A tryptophan on one strand of the target, a glutaredoxin-like protein from an unclassified Coemansia, was the most distinctive residue of this site. A minibinder of 70 residues and three helices was modelled against it. All the structures were computed, and every effect described here was judged from a predicted interface, with nothing measured.

Target sequence: MVAKRGAQRLMLTMFTHNRCQLCVHAKEALEHVRQQIPFDIKEVDIRKPGNEAWFEEYKHDVPVIHVNDEFLLWHRVDVAETVAKLQKIQESGSGQQSSAGPGDTRE

Starting binder: NLLSKEELKEIFYYYYQKLLEYAFKSGGATKKEHKKLKKERKELIKIFKEVFKEYSDDFLDEVIEEVLLQ

The two are predicted to dock like this:
């Protein structure tokens, strides 16, 4: 089957700053995650002017990761768990939690 | 009689790491657990300052921030 184009896009936002050693590890883990499930990612430097609200919210908790503007996880990125979480979000992001029709087995 | 800045940082770091371990117990931090951590971190800071009340608040704030921002 050709790759599906209609699945919900995963847009990650990583809240970070320039002295965050855990953020370096998180970036490395996210590259492994990307090998299994595609996503786009942007970084927000919480210490840049204009991000004062994010700084107050997350200054002690970086890295913080959102997906599609919803809180996903913080501090530690486990590759397998993150893949599973993103797969669930992609599976349910455009509809209800129901993943199968009534009375049918998946295969 | 008095503990150094580095000794106080080691003490706070130890208890903060215990708090973080607890926050991660559910297989990844949720929004609910993140809010709970923020509340528990405030309580840890309050207790730490009570235990070490012979030191100035400014000094203890420096100790705490250096641990939290590393």
């Amino acid at each position: 089957m050709v790759a599906k184009r209609g699945a919900q896009r995963l847009m990650l936002t990583m809240f970070t700053h320039n002295r965050c050693q855990l953020c370096v590890h998180a970036k490395e883990a996210l590259e492994h995650v990307r090998q299994q499930i595609p996503f786009d990612i942007k970084e927000v430097d919480i210490r840049k002017p204009g991000n004062e609200a994010w700084f107050e919210e997350y200054k002690h908790d970086v890295p913080v990761i959102h997906v599609n503007d919803e809180f996903l996880l913080w501090h530690r990125v486990d590759v397998a768990e993150t893949v599973a979480k993103l797969q669930k979000i992609q599976e349910s992001g455009s509809g209800q939690q129901s993943s199968a029709g009534p009375g049918d087995t998946r295969e | 009689n008095l503990l150094s800045k580095e000794e106080l940082k080691e003490i706070f770091y130890y208890y903060y790491q215990k708090l973080l371990e607890y926050a991660f117990k559910s297989g990844g931090a949720t929004k609910k657990e993140h809010k709970k951590l923020k509340k528990e971190r405030k309580e840890l800071i309050k207790i730490f300052k009570e235990v070490f009340k012979e030191y100035s608040d400014d000094f203890l704030d420096e100790v705490i921030e250096e641990v939290l921002l590393q």

The tryptophan was target W74. In the starting model, binder L20, F24, H34 and L37 gathered around it, while binder K31 lay against target F71. Binder R41 formed a salt bridge with target D61, and binder E65, L68 and L69, on the third helix, met target H60. All mutations were in the binder, and each design was compared with its parent sequence, the best found up to then.

## Design 1: Y13N/A29T

Y13N/A29T left predicted binding about level with the parent sequence. Binder position 13 had no lasting target contact with either side chain. In the loop after the first helix, A29 had only grazed the target, whereas threonine rested against target L73 and hydrogen-bonded to target K85. These contacts brought no net gain in this pairing, and neither mutation was kept.

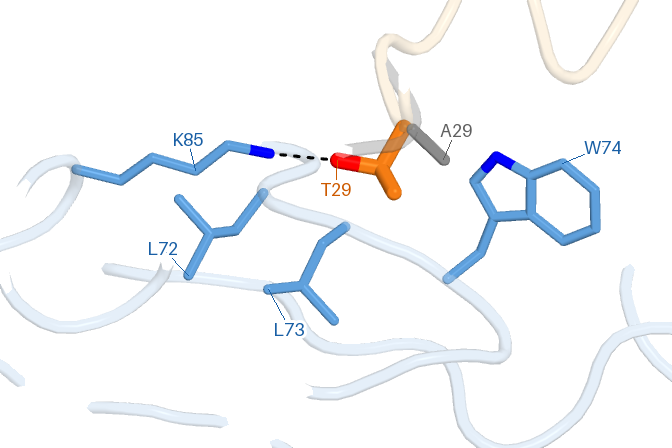
A29T beside target L72, L73, W74 and K85, with the old side chain gray, the new one orange and target residues blue. Only one of the repeated predictions is pictured each time, with dashes for its possible hydrogen bonds; a bond that most other predictions lack is treated as absent in the text.

## Design 2: L37F/R41K

The L37F/R41K variant's predicted affinity stayed close to the parent's. Phenylalanine lay against target W74, as leucine had. Lysine preserved the salt bridge to target D61 but lost arginine's packing against target H60, while binder K38 also paired with that aspartate and binder E65 settled against the histidine. Conserving the positive charge may have made the exchange tolerable. The parent was retained.

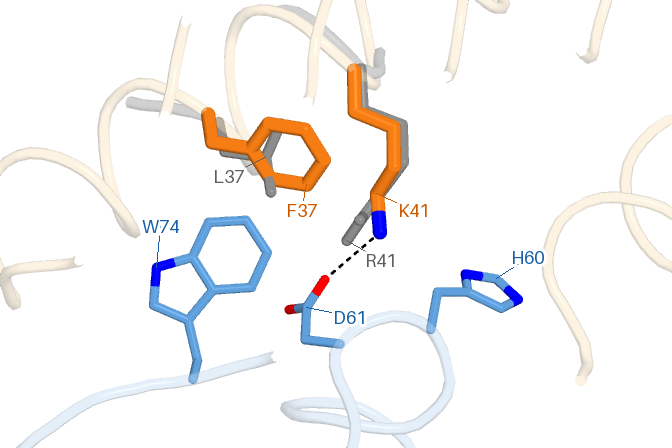
R41K and L37F with target H60, D61 and W74.

## Design 3: A23L/A29E/L68F

For A23L/A29E/L68F, binding was predicted to be weaker than the parent's. No reliable pose emerged, so the new contacts could not be read. Binder A23 had made no consistent target contact, A29 had skimmed the strand carrying target W74, and L68 had leaned on target H60. All three replacements were larger, so crowding was plausible, but I could not assign it to any one.

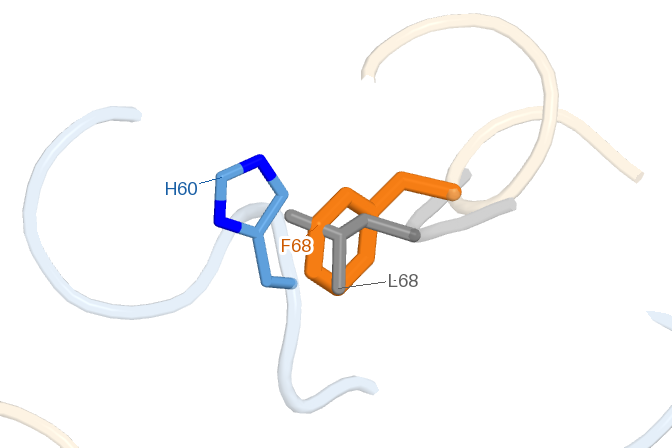
L68F near target H60, with the variant overlaid on the earlier pose.

## Design 4: K31H/E65D/L68Q

K31H/E65D/L68Q sent predicted binding far below the parent's. The model could not place this binder with confidence either. In the parent, K31 lay against target F71, while E65 hydrogen-bonded to target H60 and L68 packed beside it. Aspartate has less reach than glutamate, and glutamine is more polar than leucine, so the hold on that histidine may have suffered in both ways.

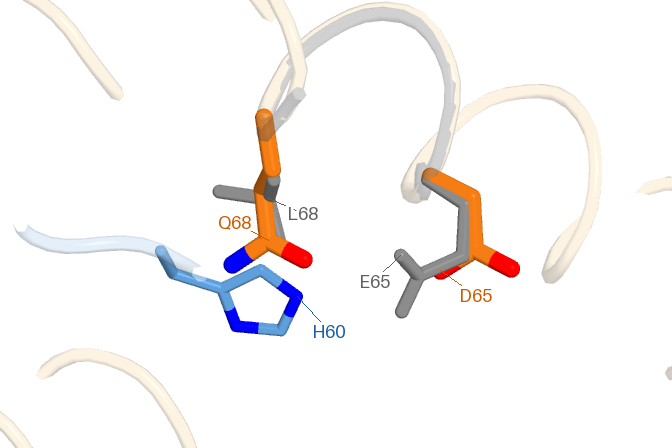
L68Q and E65D near target H60, with the variant overlaid on the earlier pose.

## Design 5: A29T/L69M

The A29T/L69M variant's predicted affinity rose above the parent's. Threonine again met target L73 and K85, and now both it and binder T30 made hydrogen bonds involving backbone with target W74. The longer, flexible methionine kept leucine's contact with target H60 and reached target K59 too. Since A29T had brought no gain alongside Y13N, methionine or the combination may have mattered, though neither was isolated. This became the parent sequence.

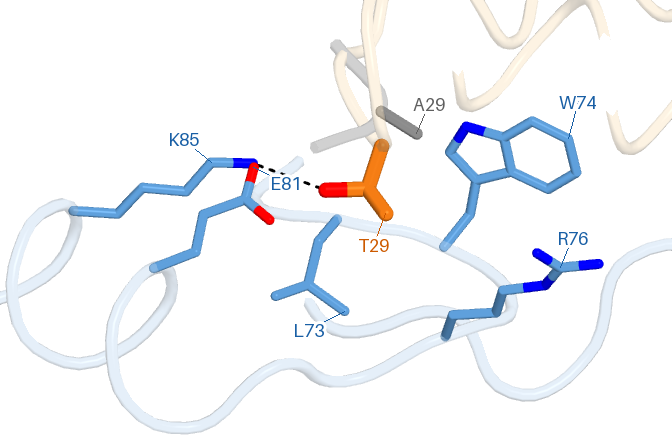
A29T among target L73, W74, R76, E81 and K85.

## Design 6: L20Y/M69E

With L20Y/M69E, binding was expected to be weaker than the parent's. The pose was too uncertain to interpret. Binder L20 had rested against target W74, and M69 against target K59 and H60. Tyrosine may have been too bulky beside the tryptophan, or glutamate a poor substitute for methionine's nonpolar surface, despite the nearby lysine.

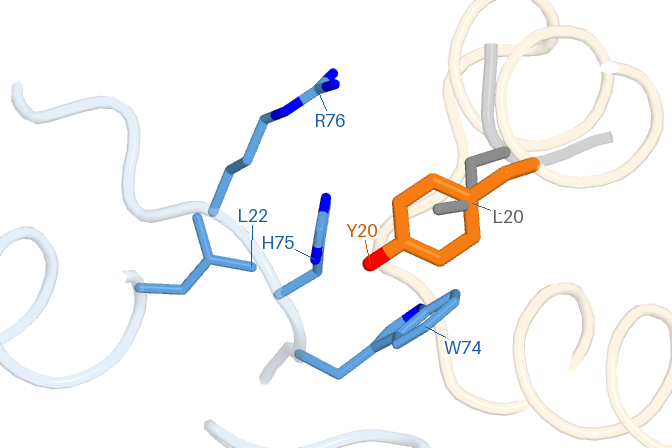
L20Y near target L22, W74, H75 and R76.

## Design 7: F24E/L37Y/M69A

F24E/L37Y/M69A lowered predicted binding relative to the parent. There was no dependable model of the complex. Binder F24 had covered target W74, H75 and R76, L37 had touched W74, and M69 had spanned target K59 and H60. Glutamate and alanine both removed hydrophobic surface, a likely cost, while tyrosine added bulk and a hydroxyl. Their separate effects remained unknown.

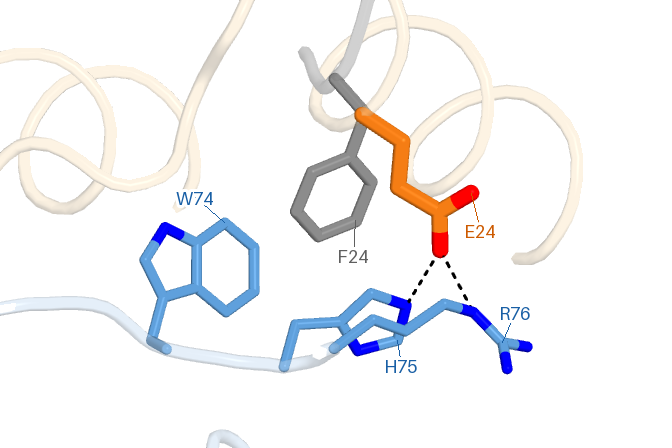
F24E beside target W74, H75 and R76.

## Design 8: T29P/K38R

The T29P/K38R variant's predicted affinity sank far below the parent's. Its placement was unresolved. Binder T29 had hydrogen-bonded to target W74 and K85, and K38 had engaged both the backbone and the carboxylate of target E57. Arginine conserves the charge, whereas proline removes a hydroxyl and a backbone NH and constrains the loop. I suspected the proline, although this design could not establish that.

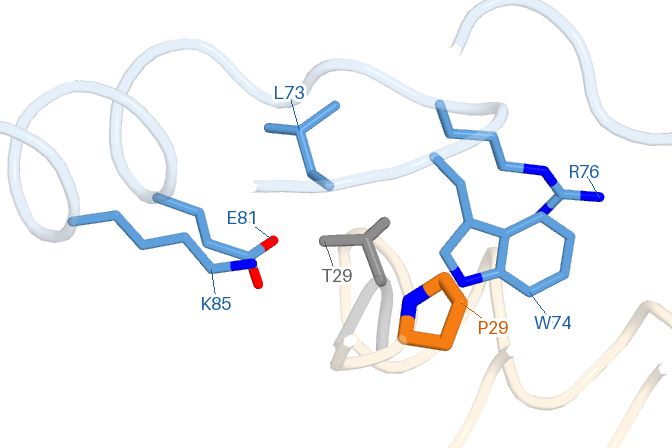
T29P near target L73, W74, R76, E81 and K85, with the variant overlaid on the earlier pose.

## Design 9: K31R/R41Q

For K31R/R41Q, modelled binding was weaker than the parent's. Arginine kept the contact with target F71. Glutamine hydrogen-bonded to target H60 but, being neutral, gave up the salt bridge to target D61. Binder K38 picked up that aspartate and binder T29 reached target E81, apparently without compensating. The loop's backbone hydrogen bonds with target W74 also disappeared, as did the contact between binder M69 and target H60.

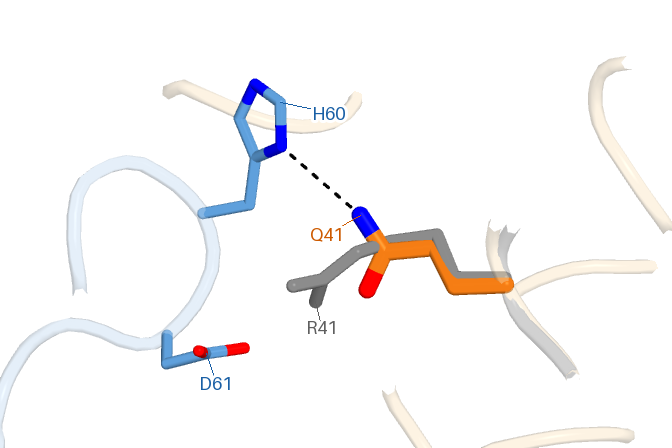
R41Q with target H60 and D61, the old binder overlaid on the new pose.

## Design 10: E33L/K38Y

E33L/K38Y brought a large fall in predicted binding against the parent. No trustworthy pose was obtained. Binder E33 had only brushed target W74, while K38 had made a salt bridge and a backbone hydrogen bond with target E57. Tyrosine would take a positive charge away from an acidic patch, a plausible cost, but the leucine could also have contributed.

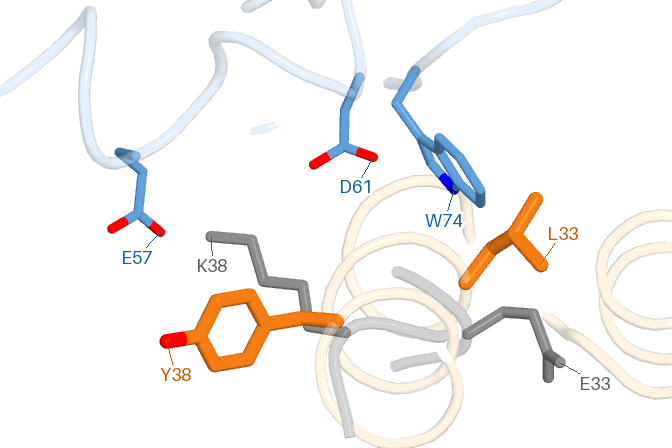
K38Y and E33L near target E57, D61 and W74, with the variant overlaid on the earlier pose.

## Design 11: H34L/L37V

The H34L/L37V variant's predicted affinity climbed far above the parent's. Leucine kept histidine's packing against target D61, F71 and W74, while losing its contact with target Y58 and its hydrogen bond to D61. Valine still touched the tryptophan, and binder K38 gained a salt bridge to the aspartate. Compact aliphatic side chains may have fitted this largely aromatic surface better, with lysine supplying the polar partner. Both mutations were carried forward.

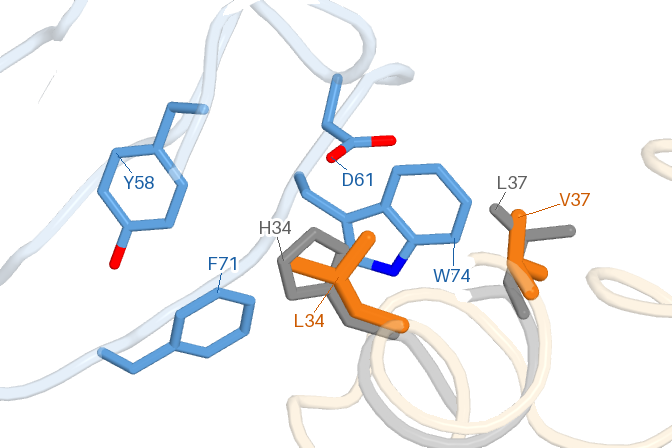
H34L and L37V against target Y58, D61, F71 and W74.

## Design 12: F24Y/R41Q/E65D

With F24Y/R41Q/E65D, binding was predicted to be much weaker than the parent's. Tyrosine preserved phenylalanine's contacts and added a hydrogen bond to target H75. However, glutamine lost the salt bridge to target D61, and the shorter aspartate lost the hydrogen bond to target H60. Binder M69 also left H60, and binder T29 let go of target K85. The loosening around H60 and D61 probably outweighed the contacts gained.

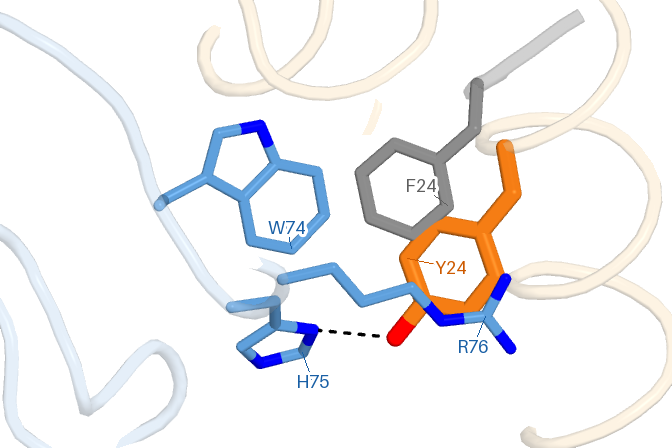
F24Y against target W74, H75 and R76.

## Design 13: F24I/E33S/K38R

F24I/E33S/K38R raised predicted binding over the parent. Isoleucine stayed against target W74 and H75 but gave up target R76. The small serine hydrogen-bonded to W74, where glutamate had made no lasting contact, and arginine's broad guanidinium formed salt bridges with both target E57 and D61. Binder T29 exchanged target L73 and K85 for packing and a backbone-to-backbone hydrogen bond with W74.

All three mutations entered the parent sequence, with the credit shared. That arginine was acceptable here strengthened the case against proline in design 8.

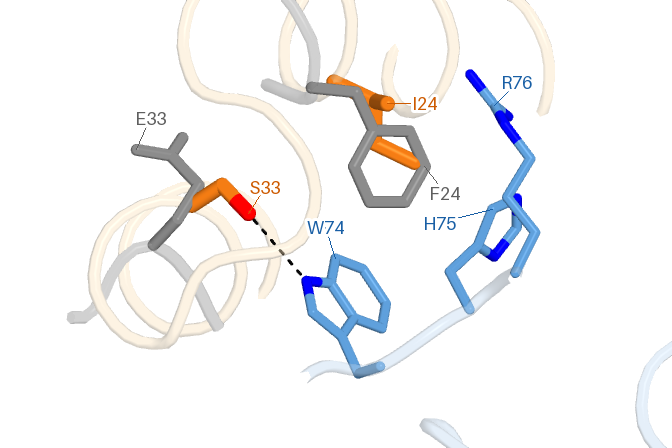
F24I and E33S beside target W74, H75 and R76.

## Design 14: R41M/E65S

The R41M/E65S variant's predicted affinity dropped far below the parent's. Binder R41 had paired with target D61 and hydrogen-bonded to the backbone of target H60, while E65 had both packed against and hydrogen-bonded to that histidine. Neither the uncharged methionine nor the short serine held any consistent contact, and binder M69 slipped off H60 as well. This patch seemed to need both reach and polar chemistry.

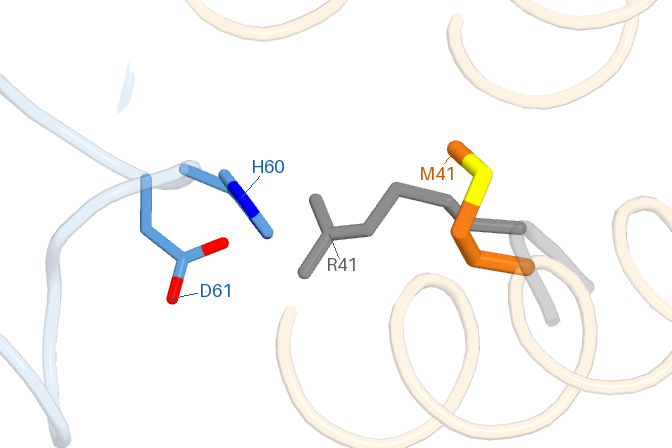
R41M near target H60 and D61.

## Design 15: E10A/E54V

For E10A/E54V, computed binding was on par with the parent's. Binder E10, on the first helix, and E54, in a loop, had no sustained target contact before or after mutation. Removing these charges away from the interface appeared to matter little, and the parent was retained.

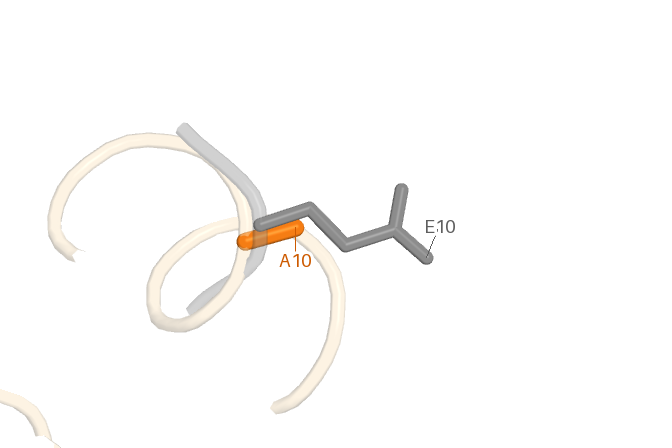
E10A, with no target residue near enough to be drawn.

## Design 16: T30I/L68Y

T30I/L68Y reduced predicted binding sharply from the parent's level. Isoleucine lay against target F71 and L73 but lost threonine's backbone hydrogen bond with target W74, while tyrosine still met target H60. The binder shifted, separating its T29 from W74 and its M69 from target F55. Either larger side chain could have displaced it, and the new hydrophobic contacts apparently did not make up for the lost loop anchoring.

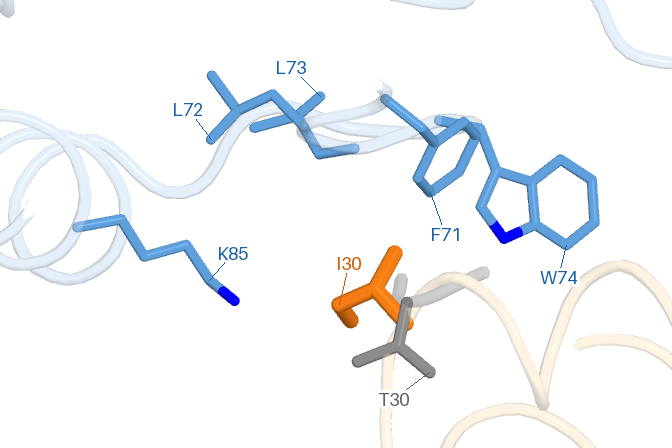
T30I near target F71, L72, L73, W74 and K85.

## Design 17: L20F/S33E

The L20F/S33E variant's predicted affinity fell far short of the parent's. Phenylalanine touched target W74 and H75, as leucine had, but binder I24 lost H75, perhaps displaced by the ring. Restoring glutamate at binder position 33 replaced serine's hydrogen bond to W74 with a glancing contact. Both changes could have spoiled the fit around the tryptophan.

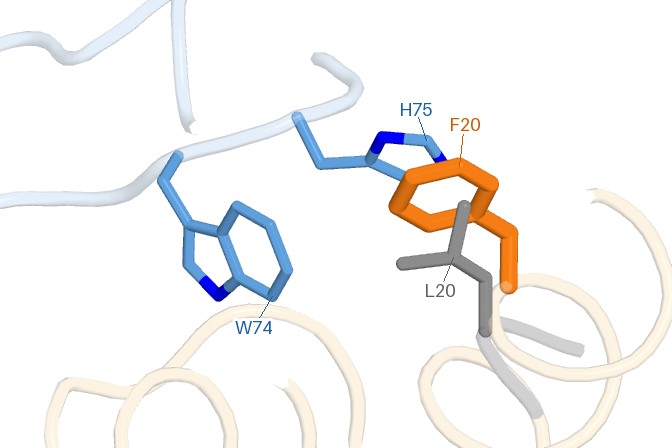
L20F against target W74 and H75.

## Design 18: L3P/E6N/Y15H

With L3P/E6N/Y15H, binding was expected to match the parent's closely. None of these binder positions, in the opening loop and first helix, engaged the target consistently in either version. Even proline was tolerated here, presumably because it sat near the chain's end. The mutations were not kept.

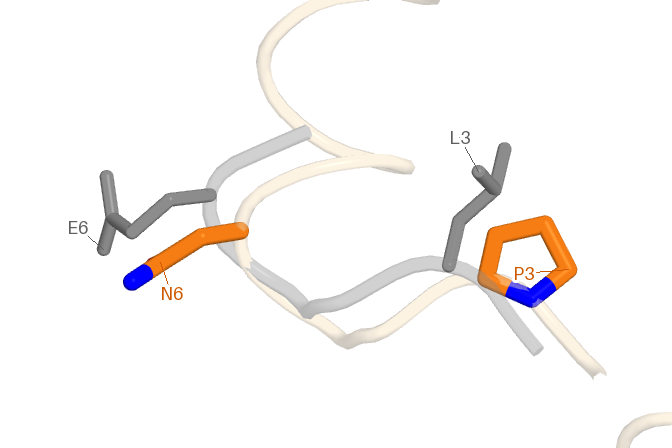
L3P and E6N, with no target residue near enough to be drawn.

## Design 19: I45T/D61T/E66D

I45T/D61T/E66D left predicted binding roughly unchanged from the parent. This D61 was the binder's own, on its third helix, and distinct from the target aspartate. Neither the old nor the new side chains made lasting target contacts, which probably explained the indifference. The parent again stood.

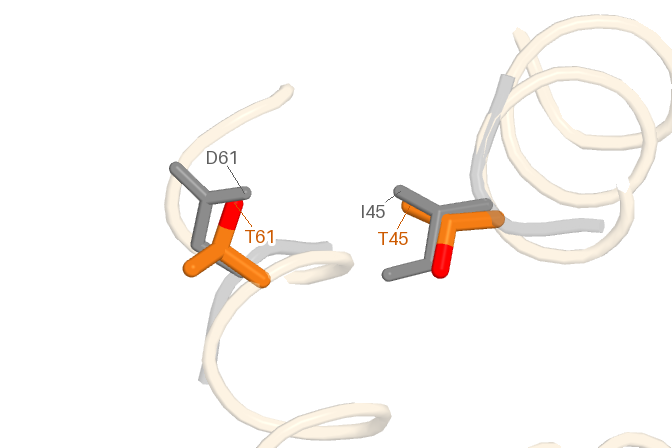
I45T and binder D61T, with no target residue near enough to be drawn.

## The resulting binder

Design 13 was the best overall, carrying F24I/A29T/E33S/H34L/L37V/K38R/L69M relative to the start. Its interface was modelled with confidence, and its predicted binding was far stronger than the starting binder's.

Final binder: NLLSKEELKEIFYYYYQKLLEYAIKSGGTTKKSLKKVRKERKELIKIFKEVFKEYSDDFLDEVIEEVLMQ

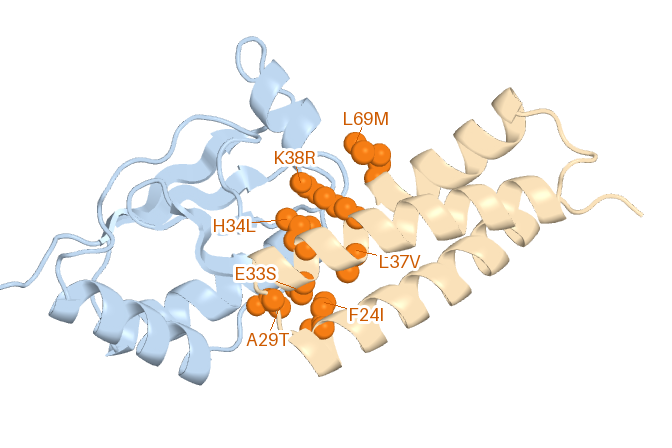
The whole final complex, with the target pale blue, the binder pale orange and side chains that differ from the start as orange spheres.

Around target W74 and its neighbours F71 and H75, the predictions favored aliphatic side chains: binder L20, I24, L34 and V37. Serine at 33 and threonines at 29 and 30 added hydrogen bonds to the tryptophan, and binder K31 lay against F71. At the acidic patch of target E57 and D61, they favored long, positive side chains at binder 38 and 41, both finally arginine. Target H60 was best served by binder E65, L68 and M69, the methionine also reaching target F55 and K59.

The predictions disfavored designs that removed the charge at binder 38 or 41, shortened E65, replaced L68, put an aromatic ring at 20, or introduced proline at 29 or isoleucine at 30. Because mutations always came in groups, each of these preferences remained an inference. Designs that changed only positions away from the interface made little predicted difference.